# Mutating a minibinder against a bacterial NAD(P)H-hydrate dehydratase

Target sequence: MGPGLGLHRYELVKTCLQSKWPLVLDADALTLLAEHSAECESLLKARESTPTVLTPHPKEAARLLGTSVEEVESDRFAAVQKLSERFHCYLVLKGKGTCIRGPKGPTFVISQGDSGLAKGGSGDLLSGILGAILLQGMTAQQAILLSVYLHGRASELLTQRTGTARSSLPSEIACELSTALKELEP

Starting binder: SFKDVKFYKIPSKDLLKAGSPKEIKKSVYDAKEEVKKELKKEGKDPKDYEFAAFINPEDGEILILAYRK

A model of the two together, with the target as the first chain:
Amino acid sequence: MGPGLGLHRYELVKTCLQSKWPLVLDADALTLLAEHSAECESLLKARESTPTVLTPHPKEAARLLGTSVEEVESDRFAAVQKLSERFHCYLVLKGKGTCIRGPKGPTFVISQGDSGLAKGGSGDLLSGILGAILLQGMTAQQAILLSVYLHGRASELLTQRTGTARSSLPSEIACELSTALKELEP
Amino acid sequence: SFKDVKFYKIPSKDLLKAGSPKEIKKSVYDAKEEVKKELKKEGKDPKDYEFAAFINPEDGEILILAYRK
Repeated sequence: MGPGLGLHRYELVKTCLQSKWPLVLDADALTLLAEHSAECESLLKARESTPTVLTPHPKEAARLLGTSVEEVESDRFAAVQKLSERFHCYLVLKGKGTCIRGPKGPTFVISQGDSGLAKGGSGDLLSGILGAILLQGMTAQQAILLSVYLHGRASELLTQRTGTARSSLPSEIACELSTALKELEP
Repeated sequence: SFKDVKFYKIPSKDLLKAGSPKEIKKSVYDAKEEVKKELKKEGKDPKDYEFAAFINPEDGEILILAYRK
């Protein structure tokens, strides 16, 4: 599935924001959020305790804040604080030292190898992990922290097995995710 | 499966003092070791678990996620 469908994509995002289900917004959904920020802020606030997770990379975070990538990278803690509070949501700011913050804080930084998120091209994978784990009945904070860790773990396993980045098709990443998730099952 | 996921908050004064990267790395190591001791007290074998660490500098805490392999 390619990027979104313009106005139809925003109508879909808006419908999702009005639902009672946990949501993960990445890629084109974040672009649409930035383009419709005043309306989306109201919709997100109305979701109250239902979790919404935004997973921007630095360029997407800058667009949402109306600032530059340089500004975001100069103070990643300030960026996640502003976004999580403005949109009443959980933030995963991707990059070196991925930052995770809910609407009330605090901000967490992953401390071990998280090179999978830094390599890019795997945003759909993180969104899938989040979607699966947010439905498991743990707290949103716990689910997000676990998901970020598992994403890095799956990316490490894929790199170790293939020895090459060229063959990292979405189906191959999904296979490695399934393997990584089986390590968590009894 | 996720029922075997546990989170531990371990205080670290080195985080509050903006300690060196080496001191922070040691604090993370010590935090993981403390969680292993807690698992043993619960009658669980730490070798059956994976450990992830997240840093919370605002409160001077290390969050250790422990889950069964």

The site on the dehydratase combined a strand (F108 to I110), its flanking loops and a helical face bearing L145, L146 and Y149. The binder's second strand paired with the target backbone at V109 and S111. Below, residues numbered up to 69 belong to the binder, and higher numbers to the target. Nothing was measured: all structures and effects on binding were computed predictions.

## Round 1: V28N, R68M

V28 grazed the target's S111, and R68 grazed E183 and L184. The variant's predicted affinity was lower than the starting design's. It had no reliable placement on the target, and such marginal contacts did not explain the loss.

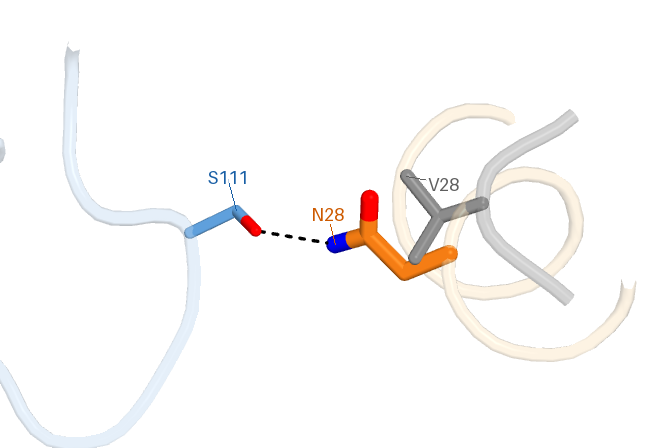
V28N beside S111, with the old side chain gray, the new one orange and target residues blue. Dashes in these pictures mark polar contacts in a single prediction; the text follows the consensus of the predictions, so the two can differ.

## Round 2: N56I, E58I

N56 rested against P106 and F108, while E58 formed a salt bridge with R101, hydrogen-bonded to T107 and touched P106. With both mutations, the binder was expected to bind less tightly. Its position became uncertain. Isoleucine cannot supply glutamate's polar bonds, which may have contributed.

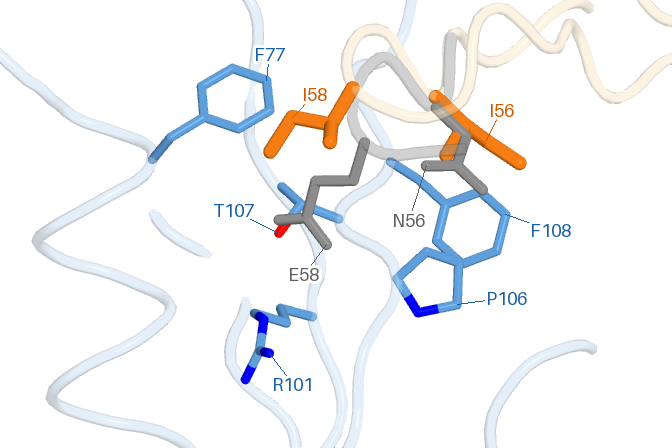
N56I and E58I near R101, P106, T107 and F108.

## Round 3: F7L, F54T, E58M

F7 lay against Q142 and L145, F54 sat among I100, F108, I110 and L145, and E58 paired with R101. These mutations produced weaker predicted binding. No dependable complex emerged, plausibly because hydrophobic bulk and a salt bridge were removed together.

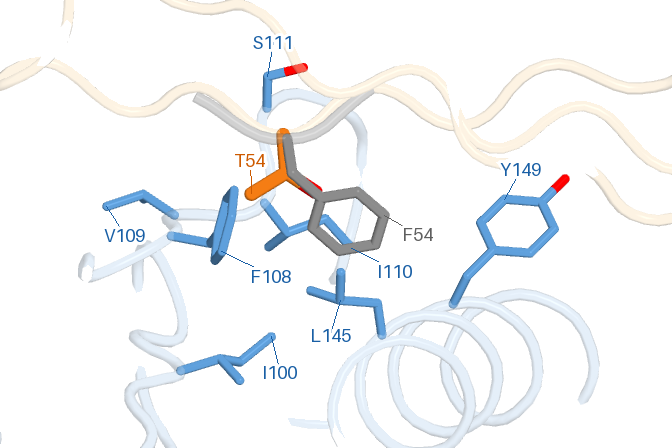
F54T among I100, F108, I110 and L145.

## Round 4: I55L

I55 made a backbone hydrogen bond with V109 and leaned on S111. In the model, I55L appeared to boost binding, and it was carried forward. Leucine kept the same contacts, so they left the gain unexplained. Branching farther from the backbone may have eased its fit.

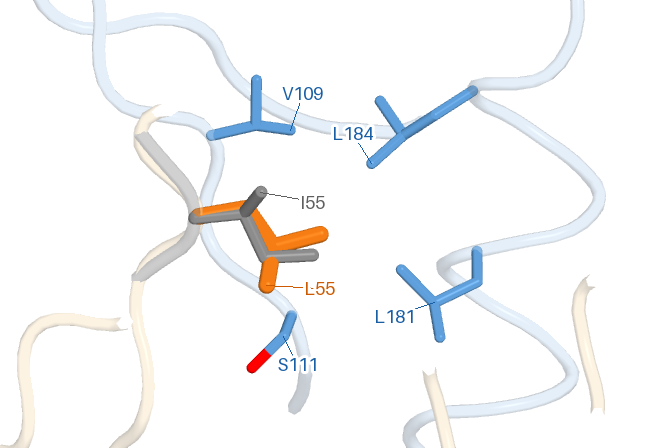
I55L beside V109 and S111.

## Round 5: V5E, F7M, L55G

V5 had no consistent partner, F7 met Q142 and L145, and L55 met V109 and S111. Under these mutations, predicted binding was much worse than for the best design so far. The binder could not be placed reliably. Glycine favors strands poorly and may have loosened the pairing, though its effect was not isolated.

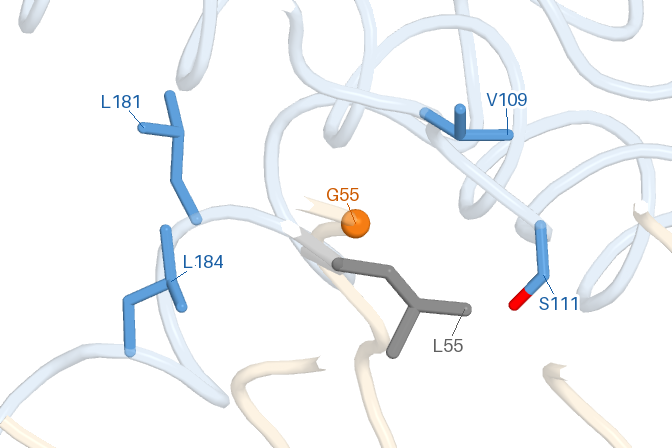
L55G beside V109 and S111.

## Round 6: F51M, L55R

F51 brushed Q112 and Y149, and L55 lay along V109 and S111. Once mutated, the binder was predicted to hold the target more loosely. M51 had no stable contact, and R55 kept the V109 bond but left S111. P57 gained V109, but N56 and E58 lost P106 and the R101 salt bridge broke, suggesting that the binder's loop had shifted.

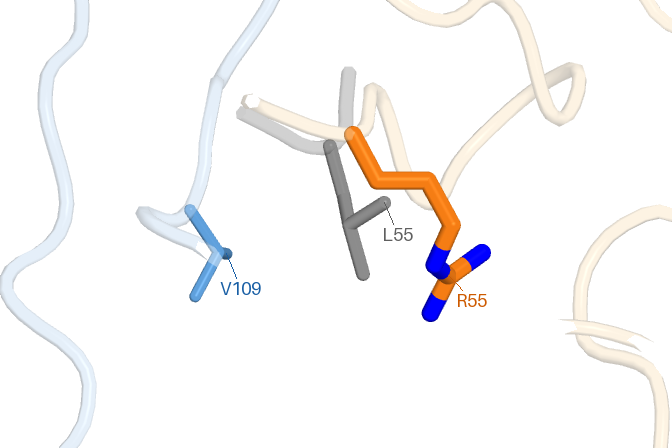
L55R beside V109.

## Round 7: A52G, L65V

A52 rested on Y149, and L65 on L146. The variant's computed affinity exceeded that of the best design so far, and both mutations were kept. The smaller residues only skimmed their partners, but F54 gained V109 and Y149, and K3 reached P186. Trimming them may have let F54 settle more snugly.

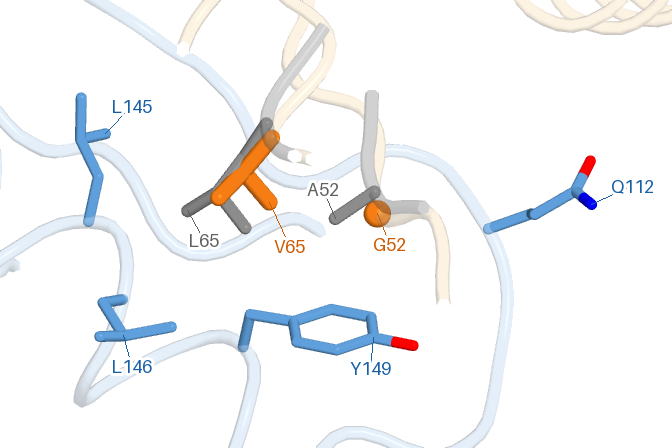
A52G and L65V near L146 and Y149.

## Round 8: F54D, E58D

F54 now touched I100, F108, V109, I110, L145 and Y149, while E58 met R101 and P106. With two aspartates, the binder was expected to bind far less tightly. It found no convincing position. Burying a charge in F54's hydrophobic pocket was probably costly, and the shorter D58 may have struggled to reach R101.

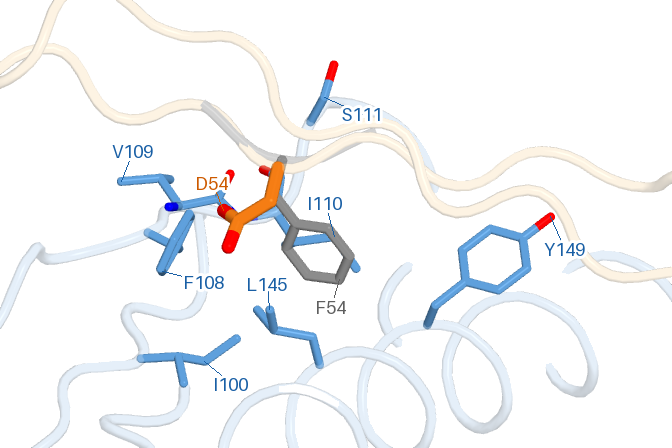
F54D among I100, F108, I110, L145 and Y149.

## Round 9: F54M, L63Y

F54 filled that pocket, and L63 lay against F108. This pair produced much weaker modelled binding. Y63 retained F108, but M54 reached only I110, L145 and Y149. E58 gained a hydrogen bond to T107, while A53's backbone pairing with S111 disappeared, along with the L55–S111 and K3–P186 contacts. Methionine may have filled the pocket poorly, or the larger tyrosine may have displaced the binder.

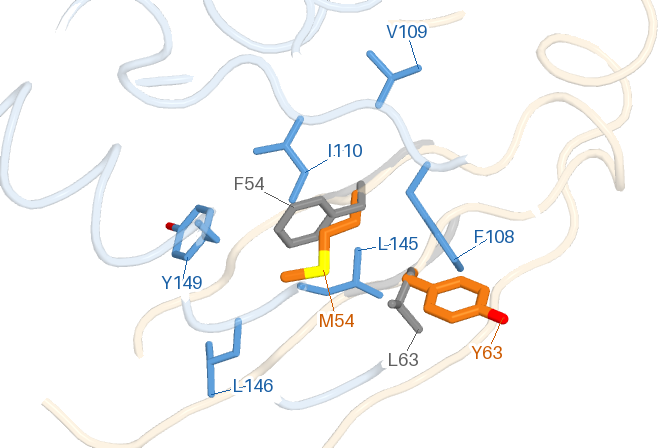
F54M and L63Y near F108, I110, L145 and Y149.

## Round 10: F7M, G52N, A53L

F7 contacted Q142 and L145, G52 skimmed Y149, and A53 paired with the S111 backbone. In the prediction, these mutations severely compromised binding. No trustworthy arrangement was found. Larger side chains at 52 and 53 may have crowded the paired strands.

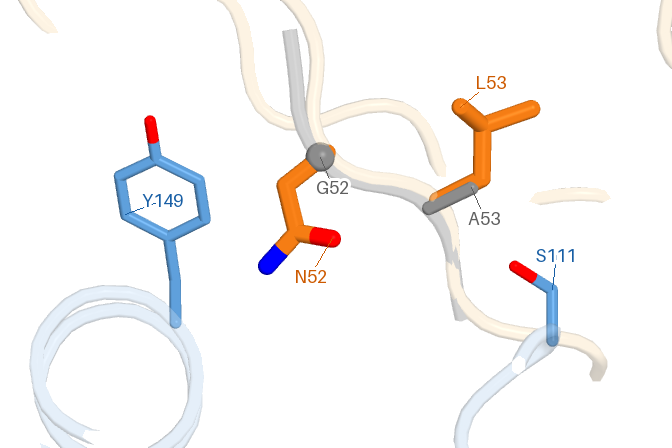
G52N and A53L near S111 and Y149.

## Round 11: E50L

E50 formed a salt bridge with R153. Under E50L, computed binding was worse. Leucine only brushed Y149 and E183, and K3 lost P186. In this setting, a charge pair had apparently been traded for too little packing.

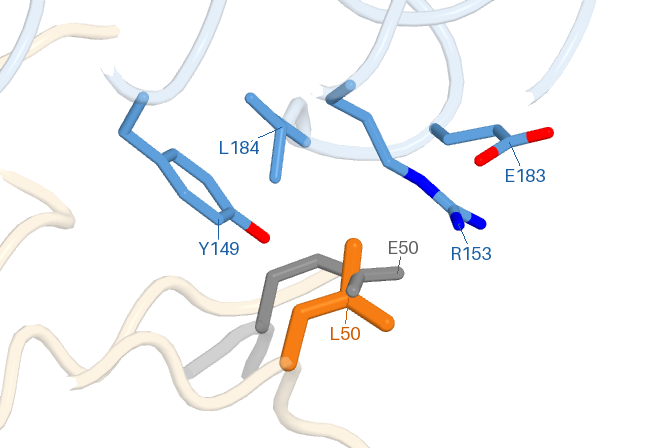
E50L near Y149, R153 and E183.

## Round 12: P21E, V65L, Y67L

P21 had no lasting target contact, V65 skimmed L146, and Y67 lay against Y149, L150 and L184. The mutated binder was predicted to bind more tightly and became the best design so far. E21 also lacked a partner, the restored L65 met L146 and Y149, and L67 met L146 and L184. E50 gained Y149 as F54 lost it, and K3 left P186. Shrinking residue 67 may have made room for leucine at 65, though no mutation was isolated.

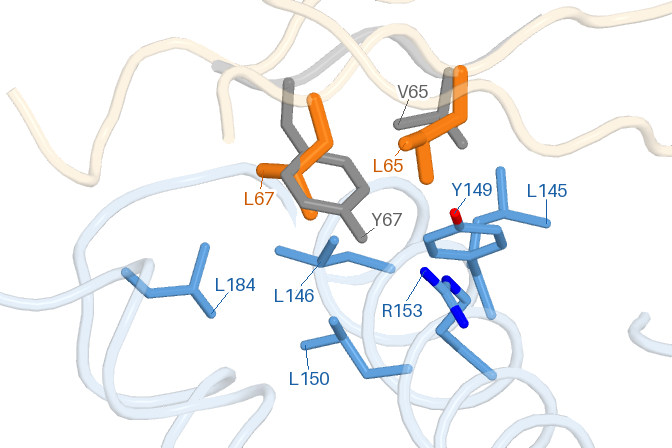
V65L and Y67L near L146, Y149, L150 and L184.

## Round 13: V5Y, L55Q, N56D

V5 grazed M138 and L146, L55 bonded to the V109 backbone, and N56 touched P106 and F108. The variant's modelled affinity fell below that of the best design so far. Yet Y5 settled against M138, Q55 added a hydrogen bond to S111, and D56 kept its neighbors. These contacts did not explain the decline; stripping water from the more polar side chains might have been costly.

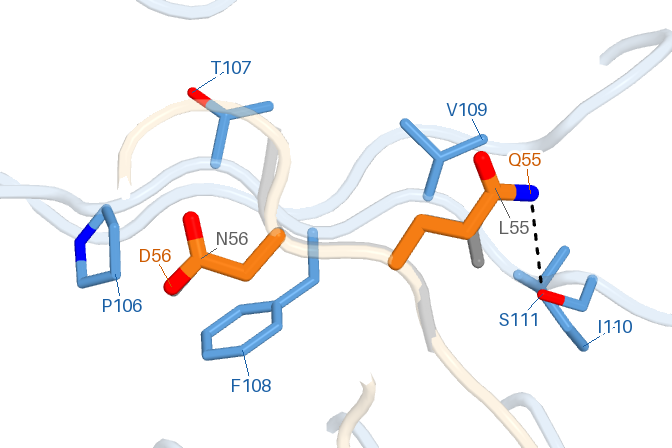
L55Q and N56D near P106, F108, V109 and S111.

## Round 14: E50L, F51L

E50 now lay against Y149, hydrogen-bonded to it and paired with R153, while F51 brushed Y149. With both leucines, the binder was expected to bind more tightly, and the pair was kept. L50 rested on Y149, and L51 grazed D114 and Y149. D114 gained a salt bridge from K32 and a hydrogen bond from A53's backbone, while E58 bonded to the T107 backbone. The smaller residue 51 may have opened access to D114. However, the background had also changed since E50L was tried alone, so F51L could not take sole credit.

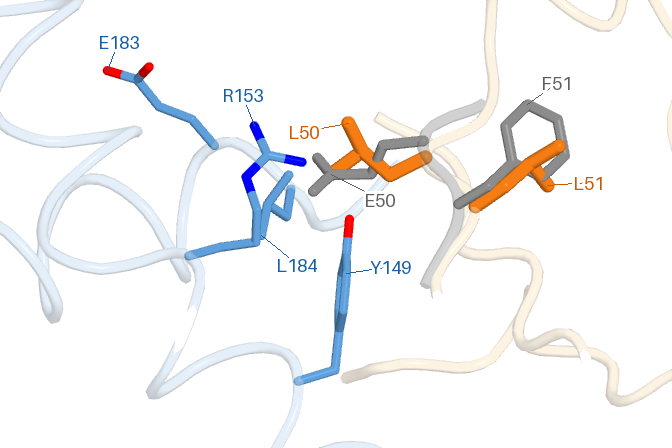
E50L and F51L near Y149 and R153.

## Round 15: K32R, A53M

K32 paired with D114, and A53's backbone bonded to S111 and D114. These mutations produced far weaker predicted binding. R32 had no steady partner, and M53 kept only the backbone pairing with S111. Extra bulk at either position probably disrupted the bonds around D114.

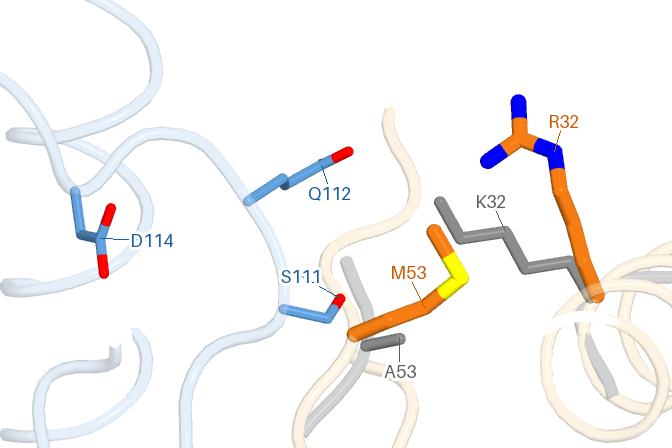
K32R and A53M near S111 and D114.

## Round 16: V28H

V28 made only glancing contact with S111. In the model, V28H sharply compromised binding. Histidine hydrogen-bonded to S111, but the A53–S111 backbone pairing, the K32–D114 salt bridge and the L50–Y149 contact were lost. The larger ring seemed to wedge the partners apart.

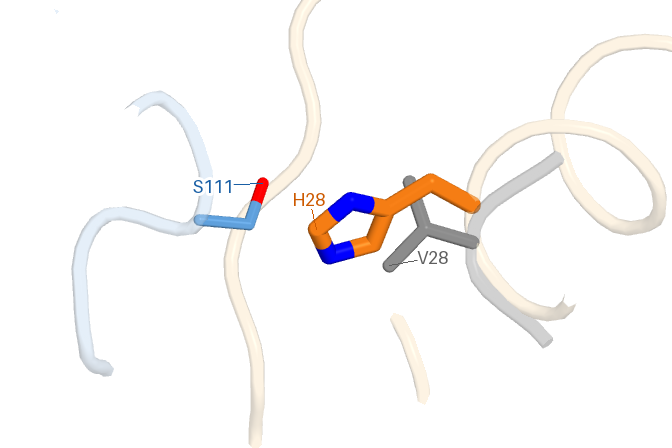
V28H beside S111.

## What the predictions favored

The best design overall came from round 14 and carried P21E, E50L, F51L, A52G, I55L and Y67L. Its predicted binding was far better than the starting design's, with a confidently modelled interface.

Final binder: SFKDVKFYKIPSKDLLKAGSEKEIKKSVYDAKEEVKKELKKEGKDPKDYLLGAFLNPEDGEILILALRK

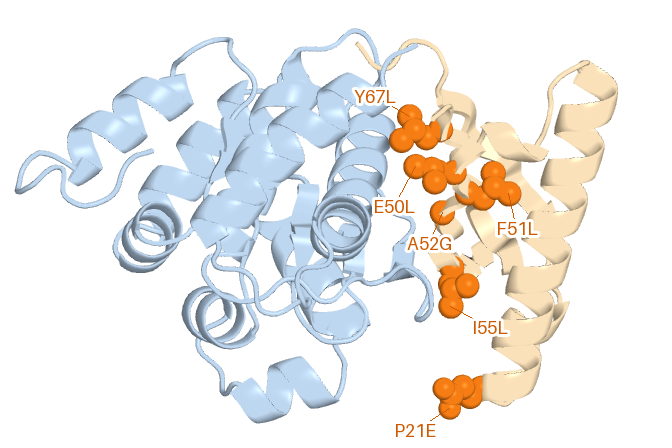
The final complex, with the target pale blue, the binder pale orange and side chains that differ from the start as orange spheres.

The predictions favored a binder strand paired with the target's V109 and S111, with leucine at 55 and small residues at 52 and 53. F54 filled the pocket formed by I100, F108, V109, I110 and L145, and every variant replacing it fared worse, though all carried other mutations. Leucines at 50, 65 and 67 covered L146 and Y149, and L63 and N56 lay against F108. F7 met Q142 and L145, P57 met F77, and F2 nestled among I133, Q136, L146, L150 and L181.

At the edges, the favored design paired K32 with D114 and E58 with R101, while the salt bridge to R153 was ultimately dispensable. The predictions argued against bulk at 28 or 53, a smaller or charged residue at 54, and glycine or polar residues at 55. A new side-chain hydrogen bond to S111 was no substitute for a close fit along the strand.